The starting design is a helical minibinder of 93 residues. It lays its third and fourth helices, and the loop between them, against a largely helical face of a DUF47 family protein from Ignisphaera.

Target, possibly one domain of the protein: MGFLKDALARIKRKSSAMSKEEMAAAYKVLLEIRGELVDSFYIIAERRLRELYDGFSMTMLKLDKTIQVLRRALGEPISITHPKLKKSELEEELQKLSPDLSQALRSLMHSTGLLKEFAQSMPQHYLRAIIRGVDDNIDRTIKLLSDVI

Starting binder: SRKVRRFVDNLAAILDRAATEPPADVVEAVEDEQRRFARDFEADGREPSPDEELAGRQARLVYNFFAGSDAPFEDKVTIFKNYLRHLRVFLGL

The predicted pose of the binder on its target:
Amino acid sequence: MGFLKDALARIKRKSSAMSKEEMAAAYKVLLEIRGELVDSFYIIAERRLRELYDGFSMTMLKLDKTIQVLRRALGEPISITHPKLKKSELEEELQKLSPDLSQALRSLMHSTGLLKEFAQSMPQHYLRAIIRGVDDNIDRTIKLLSDVI
Amino acid sequence: SRKVRRFVDNLAAILDRAATEPPADVVEAVEDEQRRFARDFEADGREPSPDEELAGRQARLVYNFFAGSDAPFEDKVTIFKNYLRHLRVFLGL
């Protein structure tokens, strides 16, 4: 019973693994999110928002590690640039993904957009709360990806 | 500060050596540079400035985060370089 159940779980896990098309879609969306977060990181750095810097660095490192995993799985070369995607193109990529992963990435995109909108103007305690939301959305995305890569 | 600029510039130069040197040598050089930076304050008997403290903390944070990662060394180097770029902006370097 235990051996058969373990073998069936492995077969089920392999059959639910992301296709190359799905991995590429997630990769493209995460690269756009990374670009927006880098813009916000530059604003935080320019404003010398010292209390946010270490925490945001850790959030960005988690994202970069996640992107590296997908890039390696896709066989992509290392790159610090990515093509910009229009809103409609991002929507097309999101529709290729499972509903749970698509929703997690939409939540991450939303919180990333809030951070960029307010990074220049809001005080550190407001930005800290938004960054925590970004970090939580990255953690959810990582959890979902770890089940299917 | 000249010491902070030297530190960040030296780290970047060490990471550039990854193209031609074994990973272990690059890792050792990063650790040596971090120790050299810390010794500057101990030898002078003074507290590090906020910028010096941030620079040291950020370099250690990025290094430690990827110490437990199984990512390829080239990717770790690229990520480390990216974080040095943001640090330069914060520090006005």
């Amino acid at each position: 019973m235990g051996f058969l159940k373990d073998a069936l779980a492995r077969i089920k896990r392999k059959s639910s693994a992301m296709s190359k098309e799905e991995m590429a879609a997630a990769y493209k969306v995460l690269l756009e999110i990374r670009g927006e977060l880098v813009d916000s990181f530059y604003i935080i750095a320019e404003r010398r928002l010292r209390e946010l810097y270490d925490g945001f660095s850790m959030t960005m490192l988690k994202l970069d590690k996640t992107i590296q995993v997908l890039r390696r799985a896709l066989g992509e070369p290392i790159s610090i640039t990515h093509p910009k995607l229009k809103k409609s193109e991002l929507e097309e990529e999101l529709q290729k993904l499972s509903p749970d992963l698509s929703q997690a990435l939409r939540s991450l995109m939303h919180s990333t957009g809030l951070l960029k909108e307010f990074a220049q103007s809001m005080p550190q305690h407001y930005l800290r709360a938004i960054i925590r939301g970004v970090d939580d959305n990255i953690d959810r995305t990582i959890k979902l990806l770890s089940d299917v890569i | 500060s000249r010491k902070v600029r030297r530190f960040v510039d030296n780290l970047a130069a060490i990471l550039d050596r990854a193209a031609t040197e074994p990973p272990a040598d690059v890792v050792e050089a990063v650790e040596d540079e971090q120790r050299r930076f810390a010794r500057d304050f101990e030898a002078d008997g003074r507290e590090p400035s906020p910028d010096e403290e941030l620079a040291g903390r950020q370099a250690r944070l990025v290094y430690n985060f990827f110490a437990g990662s199984d990512a390829p060394f080239e990717d770790k180097v690229t990520i480390f370089k990216n974080y040095l770029r943001h640090l330069r902006v914060f520090l006005g370097l």

Binder Tyr83 rests against target Phe41, Met60 and Leu61, and binder Phe90 sits beside target Ala45 and Tyr53, with salt bridges on the flanks. Every structure and outcome here comes from computational prediction, with nothing measured in a lab.

Problem: Do Ser69Gln, Leu87Gln and Phe90Trp make the binder less effective?

Solution: Yes, predicted binding is far poorer. In helix 4, Phe90 nestled against target Ala45, Leu49 and Tyr53, and Leu87 made a backbone hydrogen bond to that tyrosine; loop residue Ser69 had no lasting partner. The mutant cannot be placed reliably, perhaps because this patch resists extra bulk or polarity.

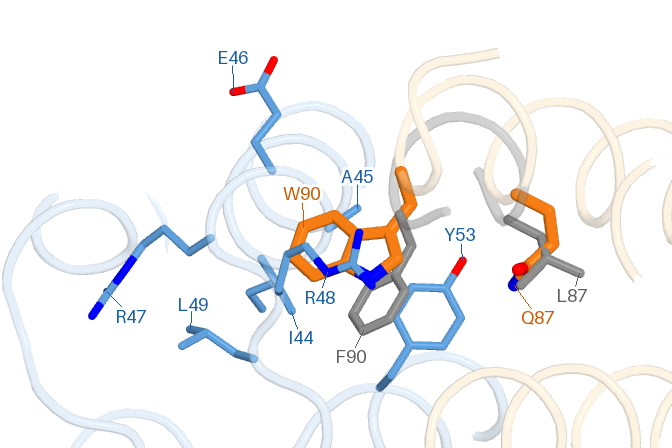
Phe90Trp and Leu87Gln overlaid on the earlier pose near target Ala45 and Tyr53, with old side chains gray, new ones orange and target residues blue. Throughout, dashed lines are the polar contacts of just the one model drawn; only those that persist from model to model count as bonds in the text.

Problem: Briefly, what do Gln58Leu, Tyr83Met and Arg85His do to binding?

Solution: They are predicted to impair it severely, leaving the pose uncertain. Binder Gln58 hydrogen-bonded to target Asp54 and Ser57, and Tyr83 to target Asp64, while binder Arg85 had no stable contact. Leucine and methionine cannot reproduce those bonds, which may contribute.

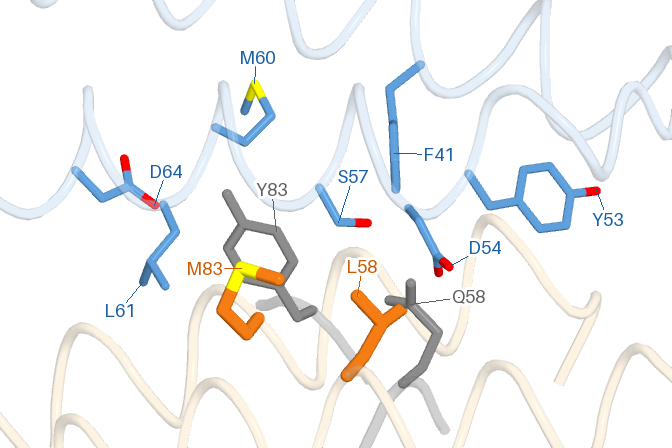
Tyr83Met and Gln58Leu near target Asp54, Ser57 and Asp64.

Problem: Does the mutant with Leu61Lys and Tyr83Trp outperform the working design?

Solution: No, it greatly underperforms in prediction and finds no dependable pose. Binder Leu61, in helix 3, lay against target Met58 and Leu61, where burying a lysine's charge is probably costly. Tryptophan also removes the tyrosine hydroxyl, but this mutant cannot separate the two effects.

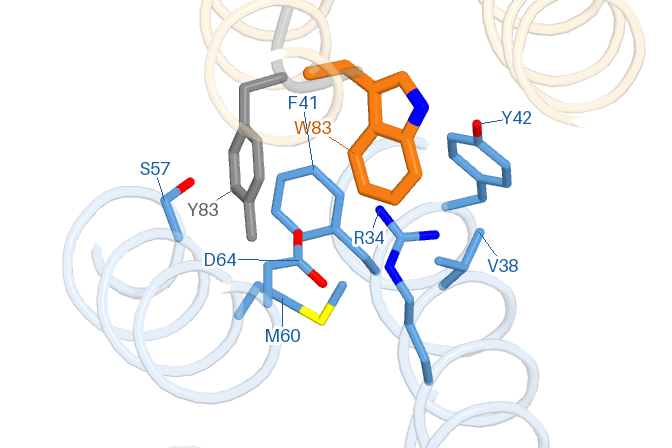
Tyr83Trp near target Phe41, Met60 and Asp64.

Problem: Suppose Val89Ile and Phe90Lys are swapped in. Is that an upgrade?

Solution: No, a large predicted downgrade, with no clear placement. Binder Val89 touched target Tyr42, Ala45 and Glu46. Isoleucine adds bulk there, while lysine replaces the neighboring ring with a positive charge that target Arg48 and Arg50 may repel.

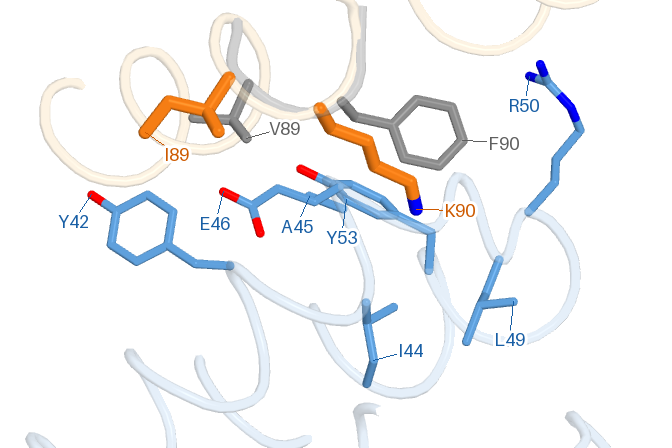
Phe90Lys and Val89Ile overlaid on the earlier pose near target Tyr42, Ala45 and Tyr53.

Problem: Could Val62Ile and Asp75His weaken the interaction?

Solution: Yes, they are expected to weaken it greatly. Binder Val62 only grazed target Leu61, but Asp75, in helix 4, formed a salt bridge with target Arg71. Histidine lacks the negative charge, which may help explain why no convincing pose emerges.

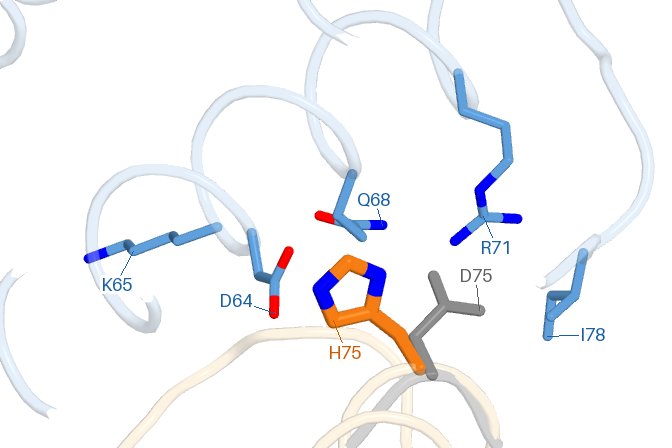
Asp75His near target Gln68, Arg71 and Ile78.

Problem: Do Ala71Asp and Tyr83Trp make the binder less effective?

Solution: No, predicted binding is far better, and both join the working design. In the binder's loop, Ala71 touched target Gln68; aspartate instead forms a salt bridge with target Lys65. Binder Trp83 gives up tyrosine's hydrogen bonds and only brushes target Tyr53 and Ser57. Binder Glu74 gains a bridge to target Arg72, while binder Asp51 loses one to target Arg48. The new charge pairing is a plausible cause, though neither substitution is tested alone. Tryptophan is evidently tolerable here, which casts suspicion on Leu61Lys in the earlier pairing.

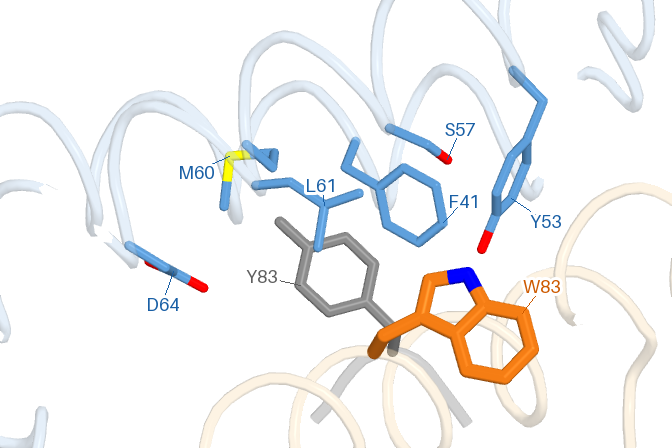
Tyr83Trp near target Tyr53, Ser57 and Asp64.

Problem: In short, how do Glu74Arg, Leu91Phe and Gly92Phe affect binding?

Solution: They impair it sharply in prediction, and the pose becomes unreliable. Arginine puts a like charge where binder Glu74 paired with target Arg72, probably trading attraction for repulsion. The phenylalanines enlarge two residues at the binder's tail that merely skimmed target Arg48.

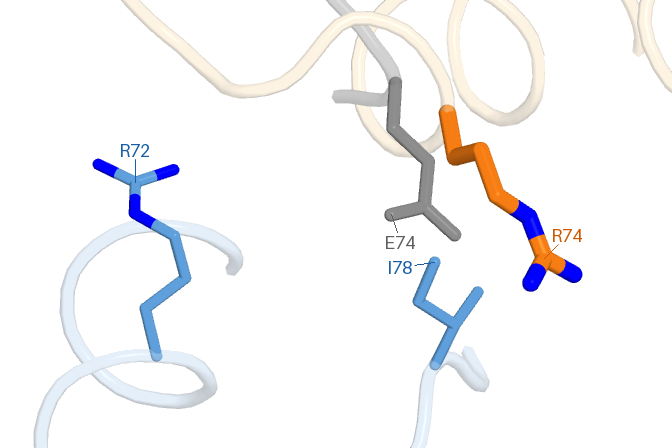
Glu74Arg near target Arg72 and Ile78.

Problem: Does the mutant with Phe65Val and Asp71Glu outperform the working design?

Solution: No, its computed binding falls far short. Binder Phe65, in helix 3, spanned target Met58, Leu61, Lys62 and Lys65; the smaller valine reaches only the methionine. Binder Glu71 keeps the charge but loses the bridge to target Lys65, suggesting that length matters too.

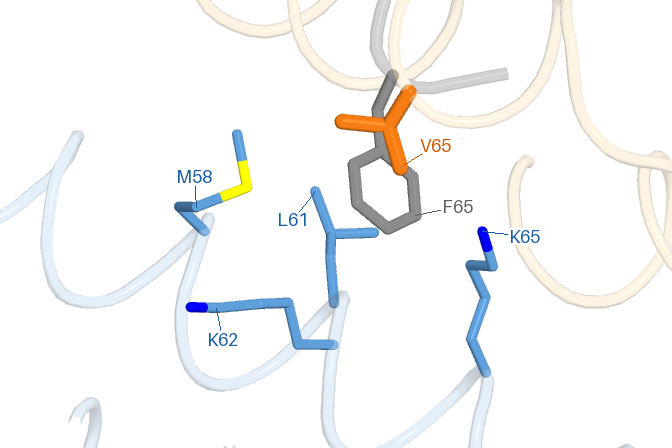
Phe65Val near target Met58, Leu61, Lys62 and Lys65.

Problem: Would swapping in Pro50Met and Asn82Ala be an upgrade?

Solution: No, a predicted downgrade. Binder Met50 touches target Arg50 as proline did, and Ala82, like asparagine, hardly reaches target Arg34. These contacts explain little, though elsewhere target Tyr53 loses its packing with binder Gln58 and its hydrogen bond with binder Leu87.

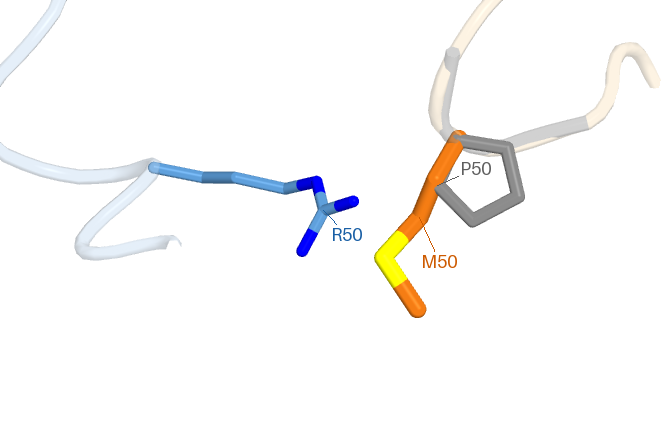
Pro50Met beside target Arg50.

Problem: Could Arg57Lys and Asp71Glu weaken the interaction?

Solution: Yes, the modelled interaction is much weaker, with no trustworthy pose. Binder Arg57 bridged to target Asp54, and binder Asp71 to target Lys65. Both substitutions preserve charge, so altered reach or geometry is the likelier difficulty.

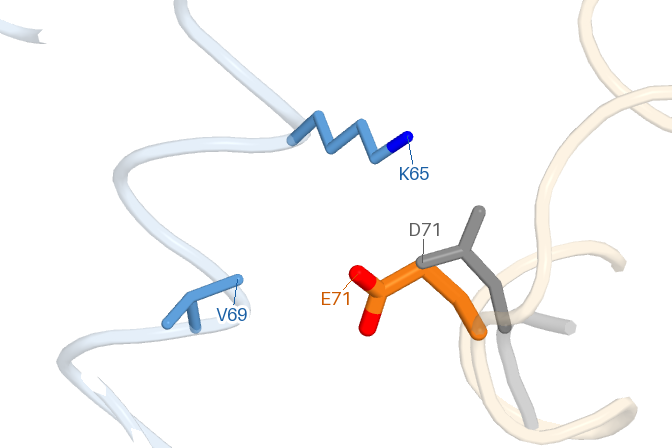
Asp71Glu near target Lys65 and Val69.

Problem: Do Asp71Gln, Asn82Gln and Arg85Val make the binder less effective?

Solution: Yes, far less effective in prediction. Binder Gln71 trades the salt bridge with target Lys65 for a hydrogen bond to its backbone. Binder position 82 stays peripheral, and Val85 removes a positive charge near target Arg34. Any relief from that repulsion seems too small to compensate.

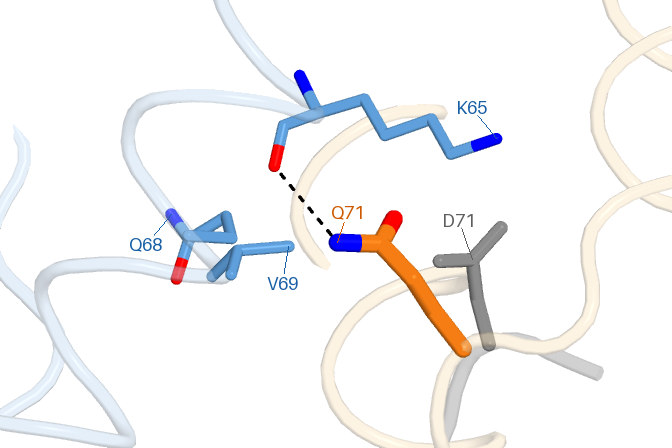
Asp71Gln near target Lys65, Gln68 and Val69.

Problem: Briefly, what do Asp51Ile, Leu54Ile and Phe65Asn mean for binding?

Solution: A large predicted loss. Along helix 3, Ile51 still touches target Arg50 but cannot form a salt bridge, and Ile54 keeps target Tyr53 while also reaching that arginine. The small, polar Asn65 retains only target Leu61 from the ring's broad patch. Lost charge and lost packing may both count.

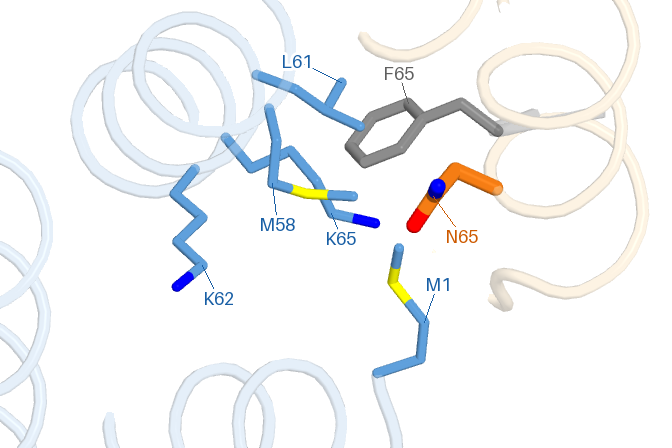
Phe65Asn near target Met58, Leu61 and Lys65.

Problem: Does the mutant with Val89Ile and Phe90Trp outperform the working design?

Solution: No, it is predicted to underperform badly. Binder Ile89 still meets target Tyr42. Trp90 keeps target Phe41, Ala45 and Tyr53 but no longer packs against target Arg48 and Arg50, and binder Leu87 loses its backbone hydrogen bond. The larger ring may fit poorly, although isoleucine could share the blame.

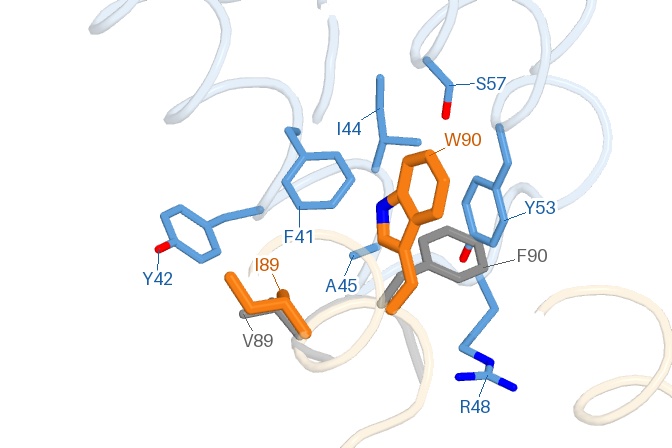
Phe90Trp and Val89Ile near target Tyr42, Ala45, Arg48 and Tyr53.

Problem: Suppose Phe7Leu, Thr78Val and His86Arg are swapped in. Is that an upgrade?

Solution: Yes, a predicted upgrade, and all three enter the working design. Binder His86 lay against target Val38 and Phe41; the longer arginine runs along target Phe41 and Met60 and bridges to target Asp64, despite the like charge of target Arg34 nearby. Nonpolar binder Val78 settles against target Ile78, which threonine scarcely reached. Position 7, in helix 1, has no regular target contact either way. Both helix 4 changes plausibly help, but neither is isolated.

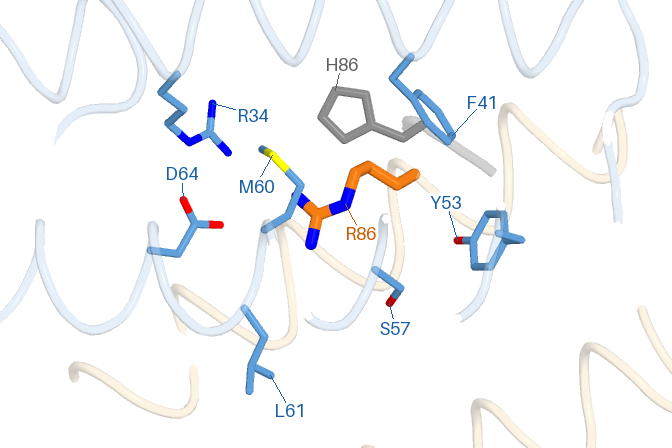
His86Arg near target Arg34, Phe41, Met60 and Asp64.

Problem: Could Gln58Thr and Asn82Arg weaken the interaction?

Solution: Yes, predicted binding drops steeply and the placement becomes doubtful. Threonine is probably too short to keep binder Gln58's hydrogen bonds to target Asp54 and Ser57. Binder Asn82 lightly touched target Arg34 and Asp64, and arginine there may crowd positive charge beside binder Arg86.

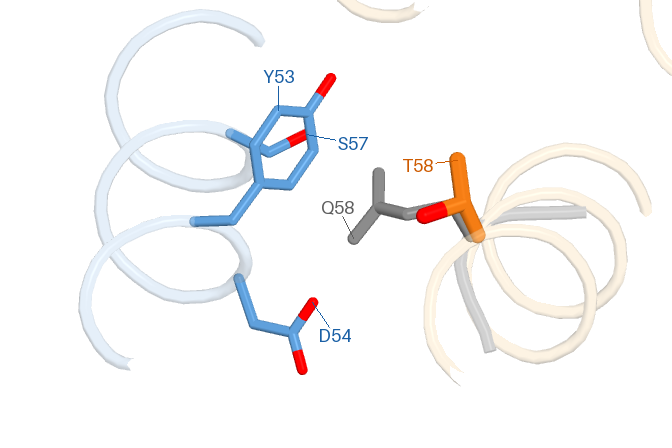
Gln58Thr overlaid on the earlier pose near target Tyr53, Asp54 and Ser57.

Problem: Do Ala38Val and Gly56Tyr make the binder less effective?

Solution: Yes, computed binding is much poorer. Neither position, in helices 2 and 3 respectively, holds a target contact before or after. Yet the pose shifts, binder Pro50 leaves target Arg50, and binder Phe90 loses its backbone hydrogen bond to target Arg48. The added bulk may disturb the binder's own packing.

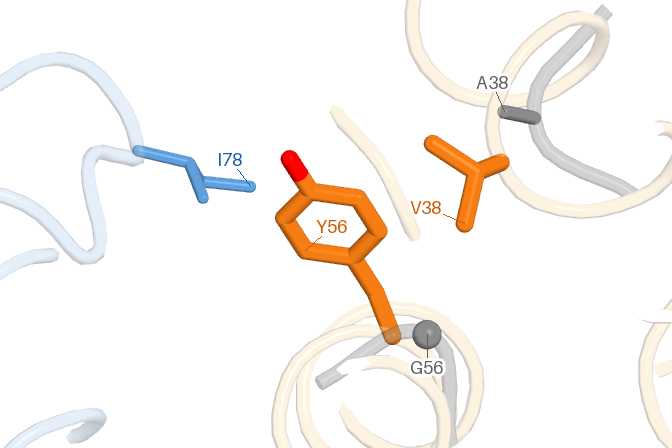
Gly56Tyr and Ala38Val with target Ile78, the old binder overlaid on the new pose.

The best design overall carries Phe7Leu, Ala71Asp, Thr78Val, Tyr83Trp and His86Arg. Its interface is confidently modelled, and it is predicted to bind far better than the start.

Final binder: SRKVRRLVDNLAAILDRAATEPPADVVEAVEDEQRRFARDFEADGREPSPDEELAGRQARLVYNFFAGSDDPFEDKVVIFKNWLRRLRVFLGL

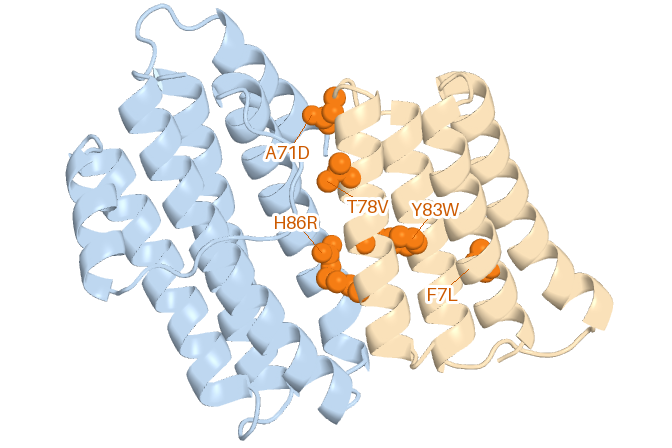
The final complex, with the target pale blue, the binder pale orange and side chains that differ from the start as orange spheres.

Because substitutions always come in groups, the preference at any one position is an inference. The predictions favor acidic binder residues at 51, 71, 74 and 75, facing target Arg50, Lys65, Arg72 and Arg71 respectively, with aspartate preferred to glutamate or glutamine at 71. They favor binder arginines at 57 and 86 for target Asp54 and Asp64, and a hydrogen-bonding glutamine at 58.

For packing, they favor binder Leu61 against target Met58, binder Val78 against target Ile78, and binder Phe90 beside target Ala45 and Tyr53. Keeping binder Phe65 is also favored, although it is not among the final design's main contacts. They disfavor lysine at binder positions 61 and 90, tryptophan at 90, removing or reversing paired charges, and adding bulk at 38 and 56 together.